User: How can a nanobody grip a surface that mixes exposed hydrophobic side chains with polar and charged ones, which are costly to pull out of water? The target is a flavodoxin-like domain-containing protein from Bacillota.

Target: MIGIVYSSKTGNTQSLANSLNFMESKYCVSVEDAKDLEPVDLLCIGFWCDKGDCDDQMKQYLSTLRNQNVFLFGTAGFGKSKEYFEMILKNVQSHLDASNCVKGTWMCQGKMPLAIRAKFESNPEMLKNFDEALKHPNDKDVNSLIKSVNEVL

Starting nanobody: QVQLVETGGGLVQAGGSLRLSCVASGGTESILNLGWFRQAPGKERDFVAGITIKDGFTYYQDSVKGRFTISRDNAKNTVYLQMNSLKPEDTAVYYCKAVDKRSPSSPETRYVWGRGTLVTVSS

Co-folded model of the target and the binder:
């Protein structure tokens, strides 16, 4: 039995969390509502990338966890390289006490608001990354996430 | 209250096809996901396929991927499970499931189940 706690800014991570919730979780809640939750065999924690890390509310939540098996999943608007995702995941994991066990990690790109596209018009590589990220999350991402979670259950 | 009704079950030869339908009614605007589980005699219920309502993402248990297709009719709050290349191990009662979230700000999620439809695949 899994539990799901997520933080989401523009809906990317929430959409992934909702897909996982179909797998019959004990709870699926936003991090701001994550109080007095029942113990679970695997806690799936969803974040969005905020300047190379998770957001401050998620950092605080992660710091409270003890003796918990954890699966981390996240979305990022910039970049898609393995090195970039691994850097983010390392930073996010650093907020967990050593008593916790990270059973797996997963990331994909996430669409950014169209309103900010103009900020990247002078940088062709960033525009390309912005436009590629518009296709995410997608069916392949969702199936990959579900498979990755099932592999560590 | 959300209610789910499955139809389309029956007896079919191995290698054959069936199409299951699930009609959702009764306050369906709060449904996040619809999909299918199945339960073989003496076994626990097992995930088959699902679809998100907002984004239309489809996802499958590995054992049915490529053989089963989930789809929906947005206008009718109906999901379908097209089952091709059926095998005797697909024999089960198939249940429609909805994930219903009453309020966007509420932490409470409600799981709604249909009564099931029997699929029997003979050798």
């Amino acid at each position: 039995m899994i539990g799901i706690v997520y933080s989401s800014k523009t809906g990317n991570t929430q959409s992934l969390a909702n897909s996982l919730n179909f797998m019959e979780s004990k709870y699926c809640v936003s991090v701001e509502d994550a109080k007095d939750l029942e113990p679970v065999d695997l806690l799936c924690i969803g974040f969005w990338c905020d300047k190379g890390d998770c957001d401050d509310q998620m950092k605080q939540y992660l710091s409270t966890l003890r003796n918990q098996n954890v699966f981390l999943f996240g979305t990022a608007g910039f970049g898609k390289s393995k090195e970039y995702f691994e850097m983010i995941l390392k930073n996010v994991q650093s907020h967990l006490d050593a008593s916790n066990c990270v059973k797996g990690t997963w990331m994909c790109q996430g669409k950014m608001p169209l309103a900010i596209r103009a900020k990247f018009e002078s940088n062709p590589e960033m525009l390309k990354n912005f436009d590629e990220a518009l296709k995410h999350p997608n069916d392949k991402d969702v199936n990959s996430l579900i498979k990755s979670v099932n592999e560590v259950l | 209250q959300v209610q789910l009704v499955e139809t389309g079950g029956g007896l079919v030869q191995a290698g054959g096809s069936l199409r299951l339908s699930c009609v959702a009614s009764g306050g369906t605007e709060s449904i996040l996901n619809l999909g299918w589980f199945r339960q073989a005699p003496g076994k626990e219920r097992d995930f088959v396929a699902g679809i998100t309502i907002k984004d239309g993402f489809t996802y499958y248990q590995d054992s049915v991927k490529g053989r089963f297709t989930i789809s929906r009719d947005n206008a009718k709050n109906t999901v379908y499970l097209q089952m091709n290349s059926l095998k005797p191990e697909d024999t089960a009662v198939y249940y429609c499931k909805a994930v219903d979230k009453r309020s966007p700000s509420s932490p409470e999620t409600r799981y709604v189940w249909g009564r099931g439809t029997l699929v029997t695949v003979s050798s």

Model: It needs to cover the greasy patches while giving buried polar groups new partners. Initially, CDR2 lies against the target's helices around S19 and V142, while several binder residues surround target F22. Numbering is sequential along each chain, not an antibody scheme. All structures and outcomes here are model predictions, not measurements, and real binding may differ.

User: Every mutation is in the binder, and the parent is the best design so far. Is the E108Y mutant a poorer binder than the starting design?

Model: No, it is predicted to bind far better, and becomes the parent. In CDR3, E108 has no lasting contact, whereas tyrosine lies against target K26, Y27 and E38. The ring probably buries useful surface while removing a negative charge near target E38.

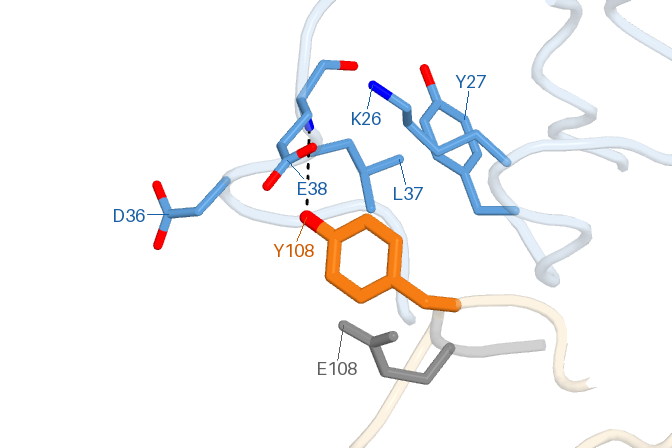
E108Y by target K26, Y27 and E38, with the old side chain gray and overlaid, the new orange and the target blue. Each close-up shows one of several predicted models, with close polar atoms joined by dashes; the text follows the consensus of the predictions, so the two can differ.

User: Is combining L32N, F57L and P107F enhancing, neutral or detrimental?

Model: Detrimental, by prediction, so the parent stays. Position 32 only grazes target N18 either way. In CDR2, leucine at 57 keeps target N138 and V142 but loses P137, while F107 trades target L37 for V29 and D33. No single mutation can be blamed.

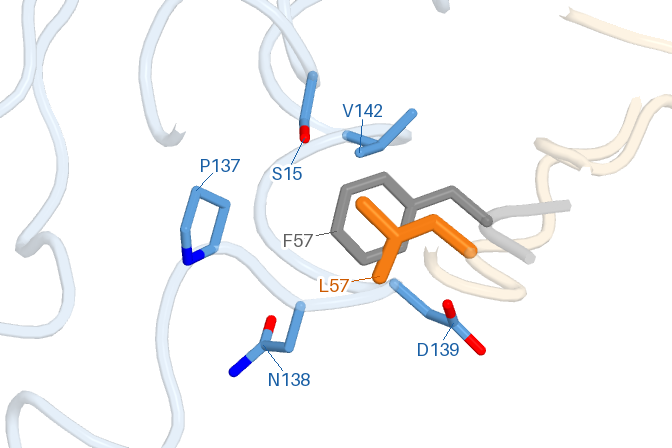
F57L beside target P137, N138 and V142.

User: Good or bad for binding: T58S?

Model: Neither, in the model, and it is not kept. The backbone still hydrogen-bonds to target D139 and adds N143, so threonine's methyl seems dispensable.

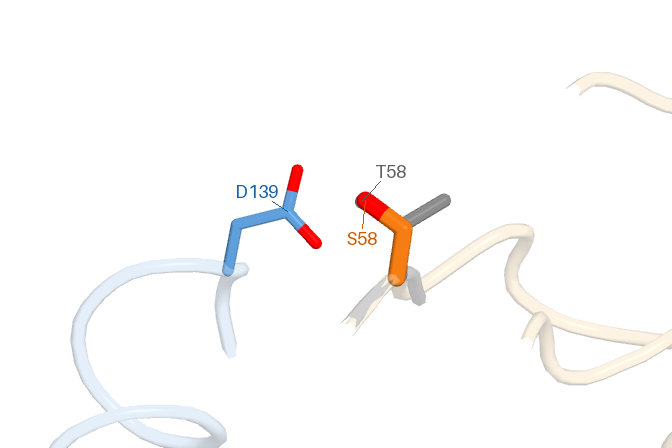
T58S beside target D139.

User: Does Y59R with Y108V make a poorer binder?

Model: Yes, a far poorer one is predicted. R59 still meets target F22 and I146 and hydrogen-bonds to N143, but brings charge to a greasy patch. V108 merely brushes target K26, giving up Y27 and E38. Either lost ring could matter.

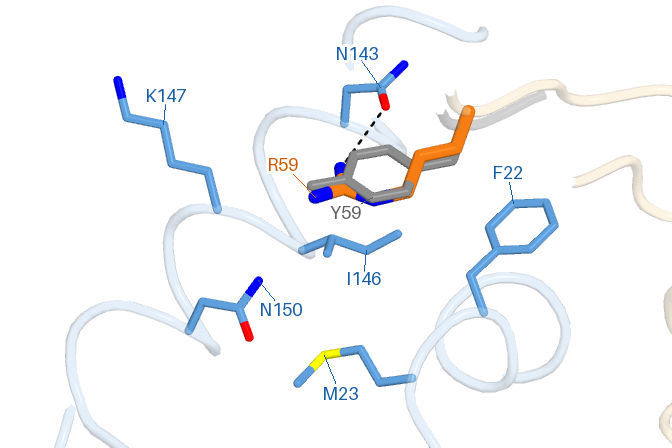
Y59R near target F22, N143 and I146.

User: How would you classify N33W, Y108W and T109L together?

Model: Strongly detrimental to predicted affinity. In CDR1, W33 covers target N21 and F22 but loses the hydrogen bond to N18's backbone. W108 trades target K26 for L37, and L109 replaces hydrogen bonds to target S25 and K26 with packing on Y27 and C28. Their effects cannot be separated.

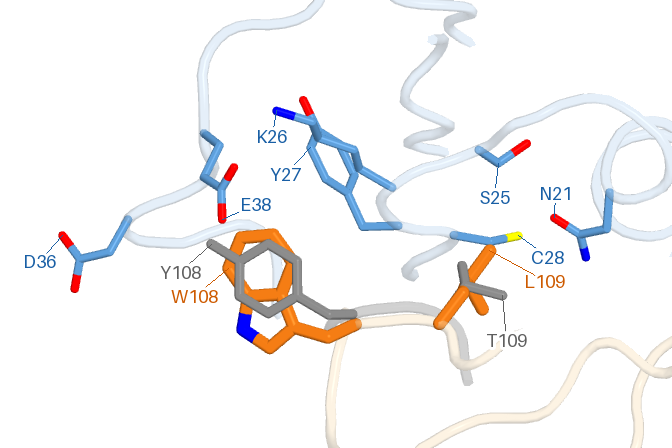
T109L and Y108W near target S25, K26, Y27 and E38.

User: Is D55W good or bad?

Model: Neither: computed binding is about the same, and D55 stays. Tryptophan exchanges a hydrogen bond to target S15 for packing on target G11, N12, S15, K111 and P137. The added surface may only offset the lost bond.

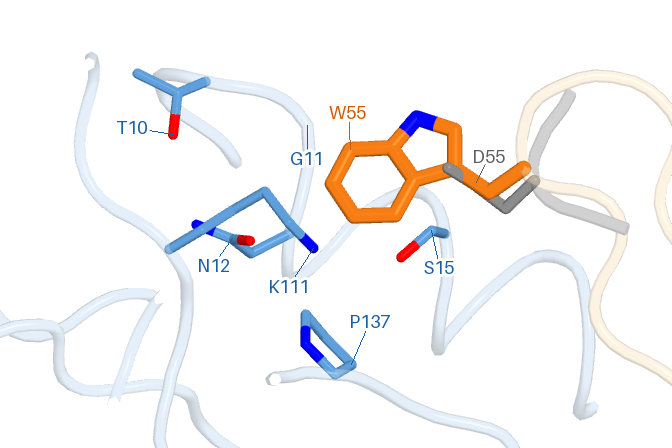
D55W among target G11, N12, S15, K111 and P137.

User: Is the L34W, F57M, Y108L mutant a poorer binder?

Model: Yes, far poorer in the prediction. Position 34 hardly reaches target F22 before or after, and M57 keeps phenylalanine's partners. L108 only skims target K26 and Y27, which suggests the missing tyrosine matters, though it is not isolated.

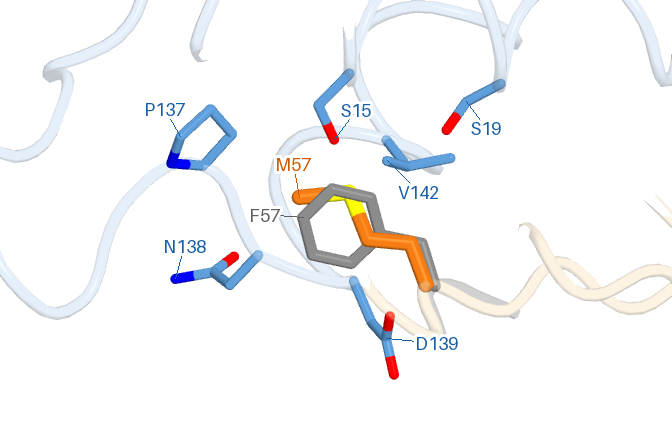
F57M beside target P137, N138 and V142.

User: Enhancing, neutral or detrimental: D55H, F57W and Y59M?

Model: Detrimental, the model says. H55 keeps the hydrogen bond to target S15, W57 adds target S15 and D139, and M59 adds target V142 to tyrosine's partners. These broader contacts do not explain the decline.

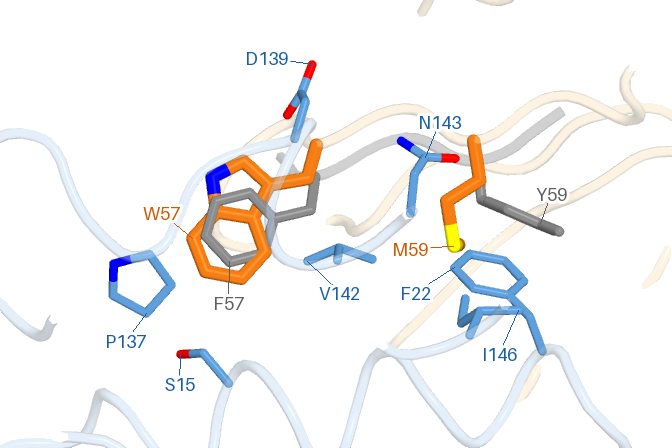
F57W and Y59M near target S15, F22, D139 and V142.

User: Good or bad: F57R with Y59W?

Model: Very bad for predicted binding. R57 hydrogen-bonds to target S15 and P137's backbone, but leaves V142 and approaches target K111, where like charges may repel. W59 keeps target F22 but trades N143 and I146 for S19, D139 and V142. Binder T52 also loses its packing.

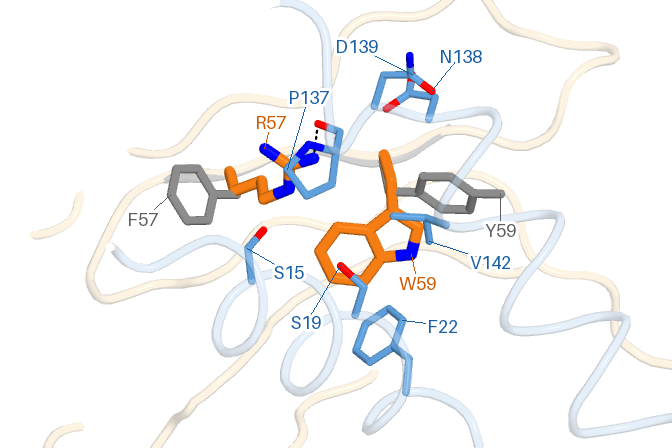
F57R and Y59W near target S15, F22 and V142, with the old binder laid onto the new pose.

User: Does F57L with T58R bind more poorly than the parent?

Model: No, it is expected to bind better, and both mutations carry forward. L57 swaps target P137 for S15, keeping N138 and V142. R58 retains the backbone hydrogen bond to target D139 and adds a salt bridge, a natural match for that carboxylate. Binder K65 gains a hydrogen bond to target N143. The credit may be shared.

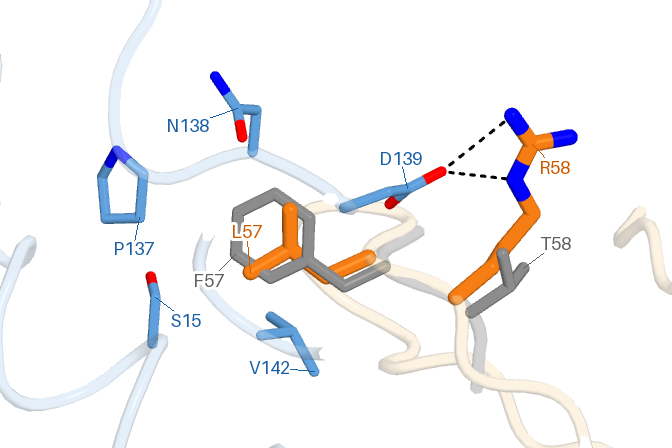
F57L and T58R near target S15, D139 and V142.

User: How do N33T and R58T together affect affinity?

Model: They are predicted to be detrimental. T33 stays on target F22 but loses the bond to N18's backbone. T58 offers target D139 a side-chain hydrogen bond in place of the salt bridge, plausibly a weaker pairing, though either mutation could be responsible.

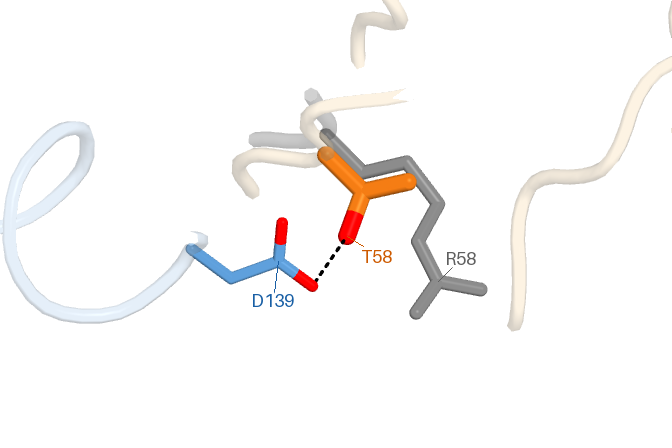
R58T beside target D139.

User: Are G50E, T52R and V99P good or bad?

Model: Very bad, as modelled. In the parent, G50 sits just off target F22, T52 rests on target N18, S19 and F22, and V99 meets target N21. Large charged groups might crowd this area, and proline might distort CDR3, but the mutant has no reliable placement to check.

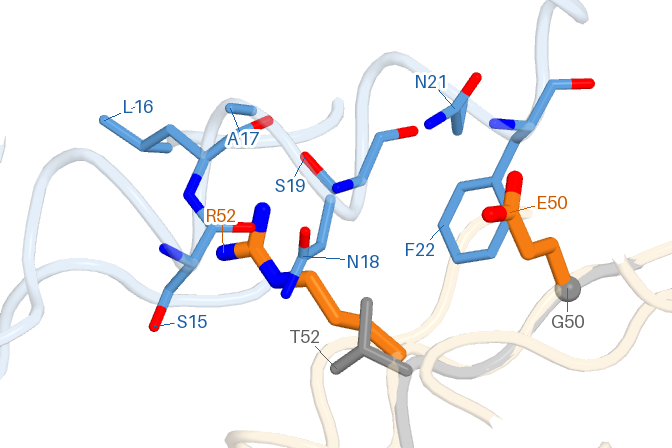
T52R and G50E near target N18, S19 and F22, laid onto the parent's pose.

User: Is the N33T, K101R, T109L mutant a poorer binder?

Model: No, a better one by prediction, and it becomes the parent. T33 again keeps target F22 without the N18 bond. K101 scarcely reaches the target, whereas R101 hydrogen-bonds to target C28's backbone. L109 gives up bonds to target S25 and C28 but packs along S25, K26 and Y27, retaining its backbone bond to K26. Binder P107 gains a backbone bond to target C28. CDR3 may fit this strand more snugly, but N33T and T109L also appear in weaker mutants, so context matters.

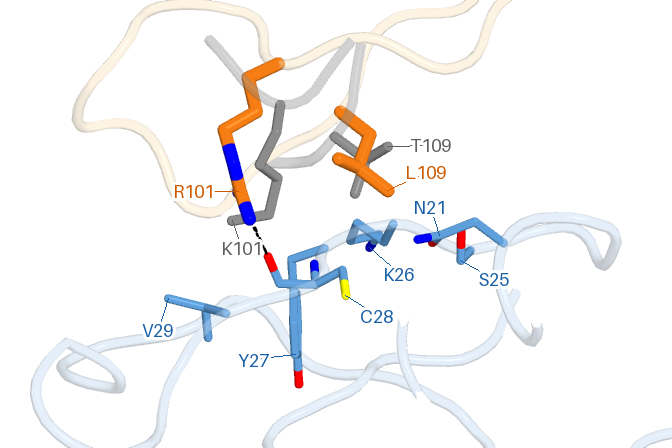
T109L and K101R along target S25, K26, Y27 and C28.

User: How would you class L34T with Y59D?

Model: Detrimental to computed binding. T34 loses leucine's faint touch on target F22. D59 hydrogen-bonds to target N143 and keeps F22 and I146, but loses V142. A carboxylate probably suits these hydrophobic neighbors poorly.

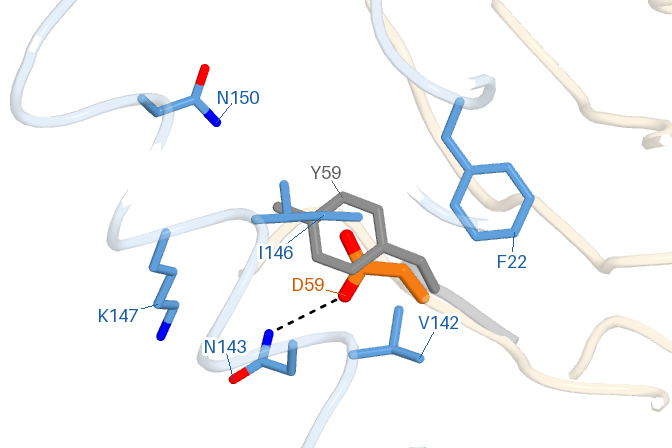
Y59D near target F22, V142, N143 and I146.

User: Good or bad for binding: L57F?

Model: Very bad, the model predicts. Phenylalanine keeps leucine's partners and adds target P137, yet binder T52 loses target S19 and F22, and binder D55 loses its packing on target S15. Despite new hydrogen bonds from binder T33, the ring may unseat CDR2. This isolates a preference for leucine in this parent.

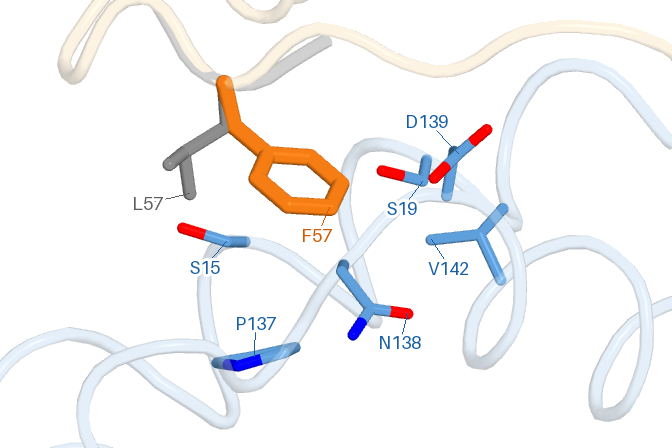
L57F near target S15, P137 and V142, with the old binder laid onto the new pose.

User: Does I51M make a poorer binder?

Model: No, an equivalent one is predicted, and I51 stays. Both side chains are almost out of reach of target F22, so little changes.

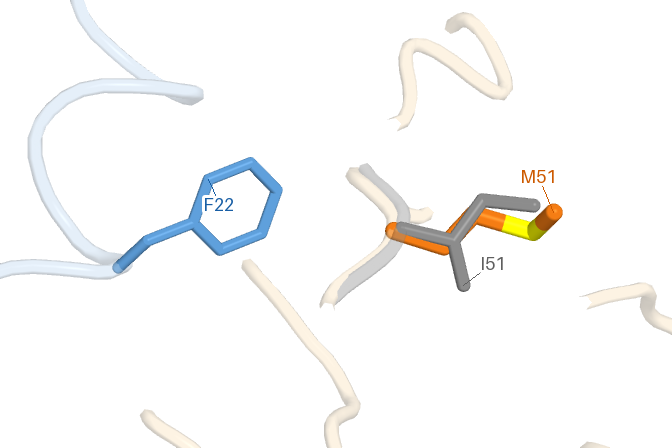
I51M near target F22.

User: Enhancing, neutral or detrimental: T52E, Y59R and L109Y?

Model: Strongly detrimental in the prediction. These replace T52 against target N18, S19 and F22, Y59 against target F22, V142, N143 and I146, and L109 along target S25 to Y27. Burying new charges could be costly, but the model cannot place this mutant with confidence, so the cause is unresolved.

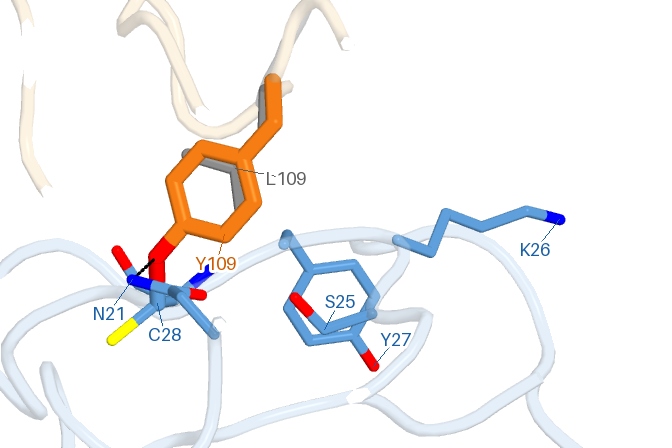
L109Y near target S25, K26 and Y27.

User: Which design is best overall?

Model: The one carrying N33T, F57L, T58R, K101R, E108Y and T109L. It has a confidently modelled interface and is predicted to bind far better than the start.

Final nanobody: QVQLVETGGGLVQAGGSLRLSCVASGGTESILTLGWFRQAPGKERDFVAGITIKDGLRYYQDSVKGRFTISRDNAKNTVYLQMNSLKPEDTAVYYCKAVDRRSPSSPYLRYVWGRGTLVTVSS

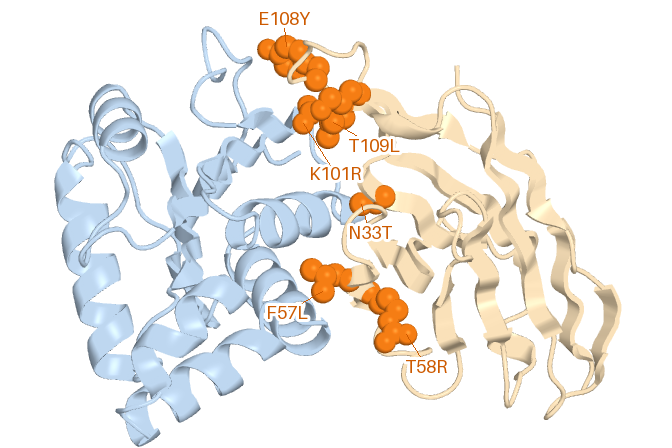
The final complex, with the target pale blue, the binder pale orange and changed side chains as orange spheres.

User: What does this target want from a binder?

Model: The predictions favor uncharged side chains around target F22, supplied by binder T33, F47, T52 and Y59, with Y59 also covering target V142 and I146. Nearby, they favor leucine at 57 alongside arginine at 58, which pairs with target D139. In CDR3, they favor tyrosine at 108 against target K26, Y27 and E38. Binder R101 and L109 suit the stretch from target S25 to C28, though their support comes only in combination.

Single changes at binder 51 and 55 make little predicted difference. Avoid restoring phenylalanine at 57 and, on the less certain evidence of combined mutations, avoid charge at 52 or 59 and aliphatic side chains at 108. Extra contact alone does not ensure better predicted binding.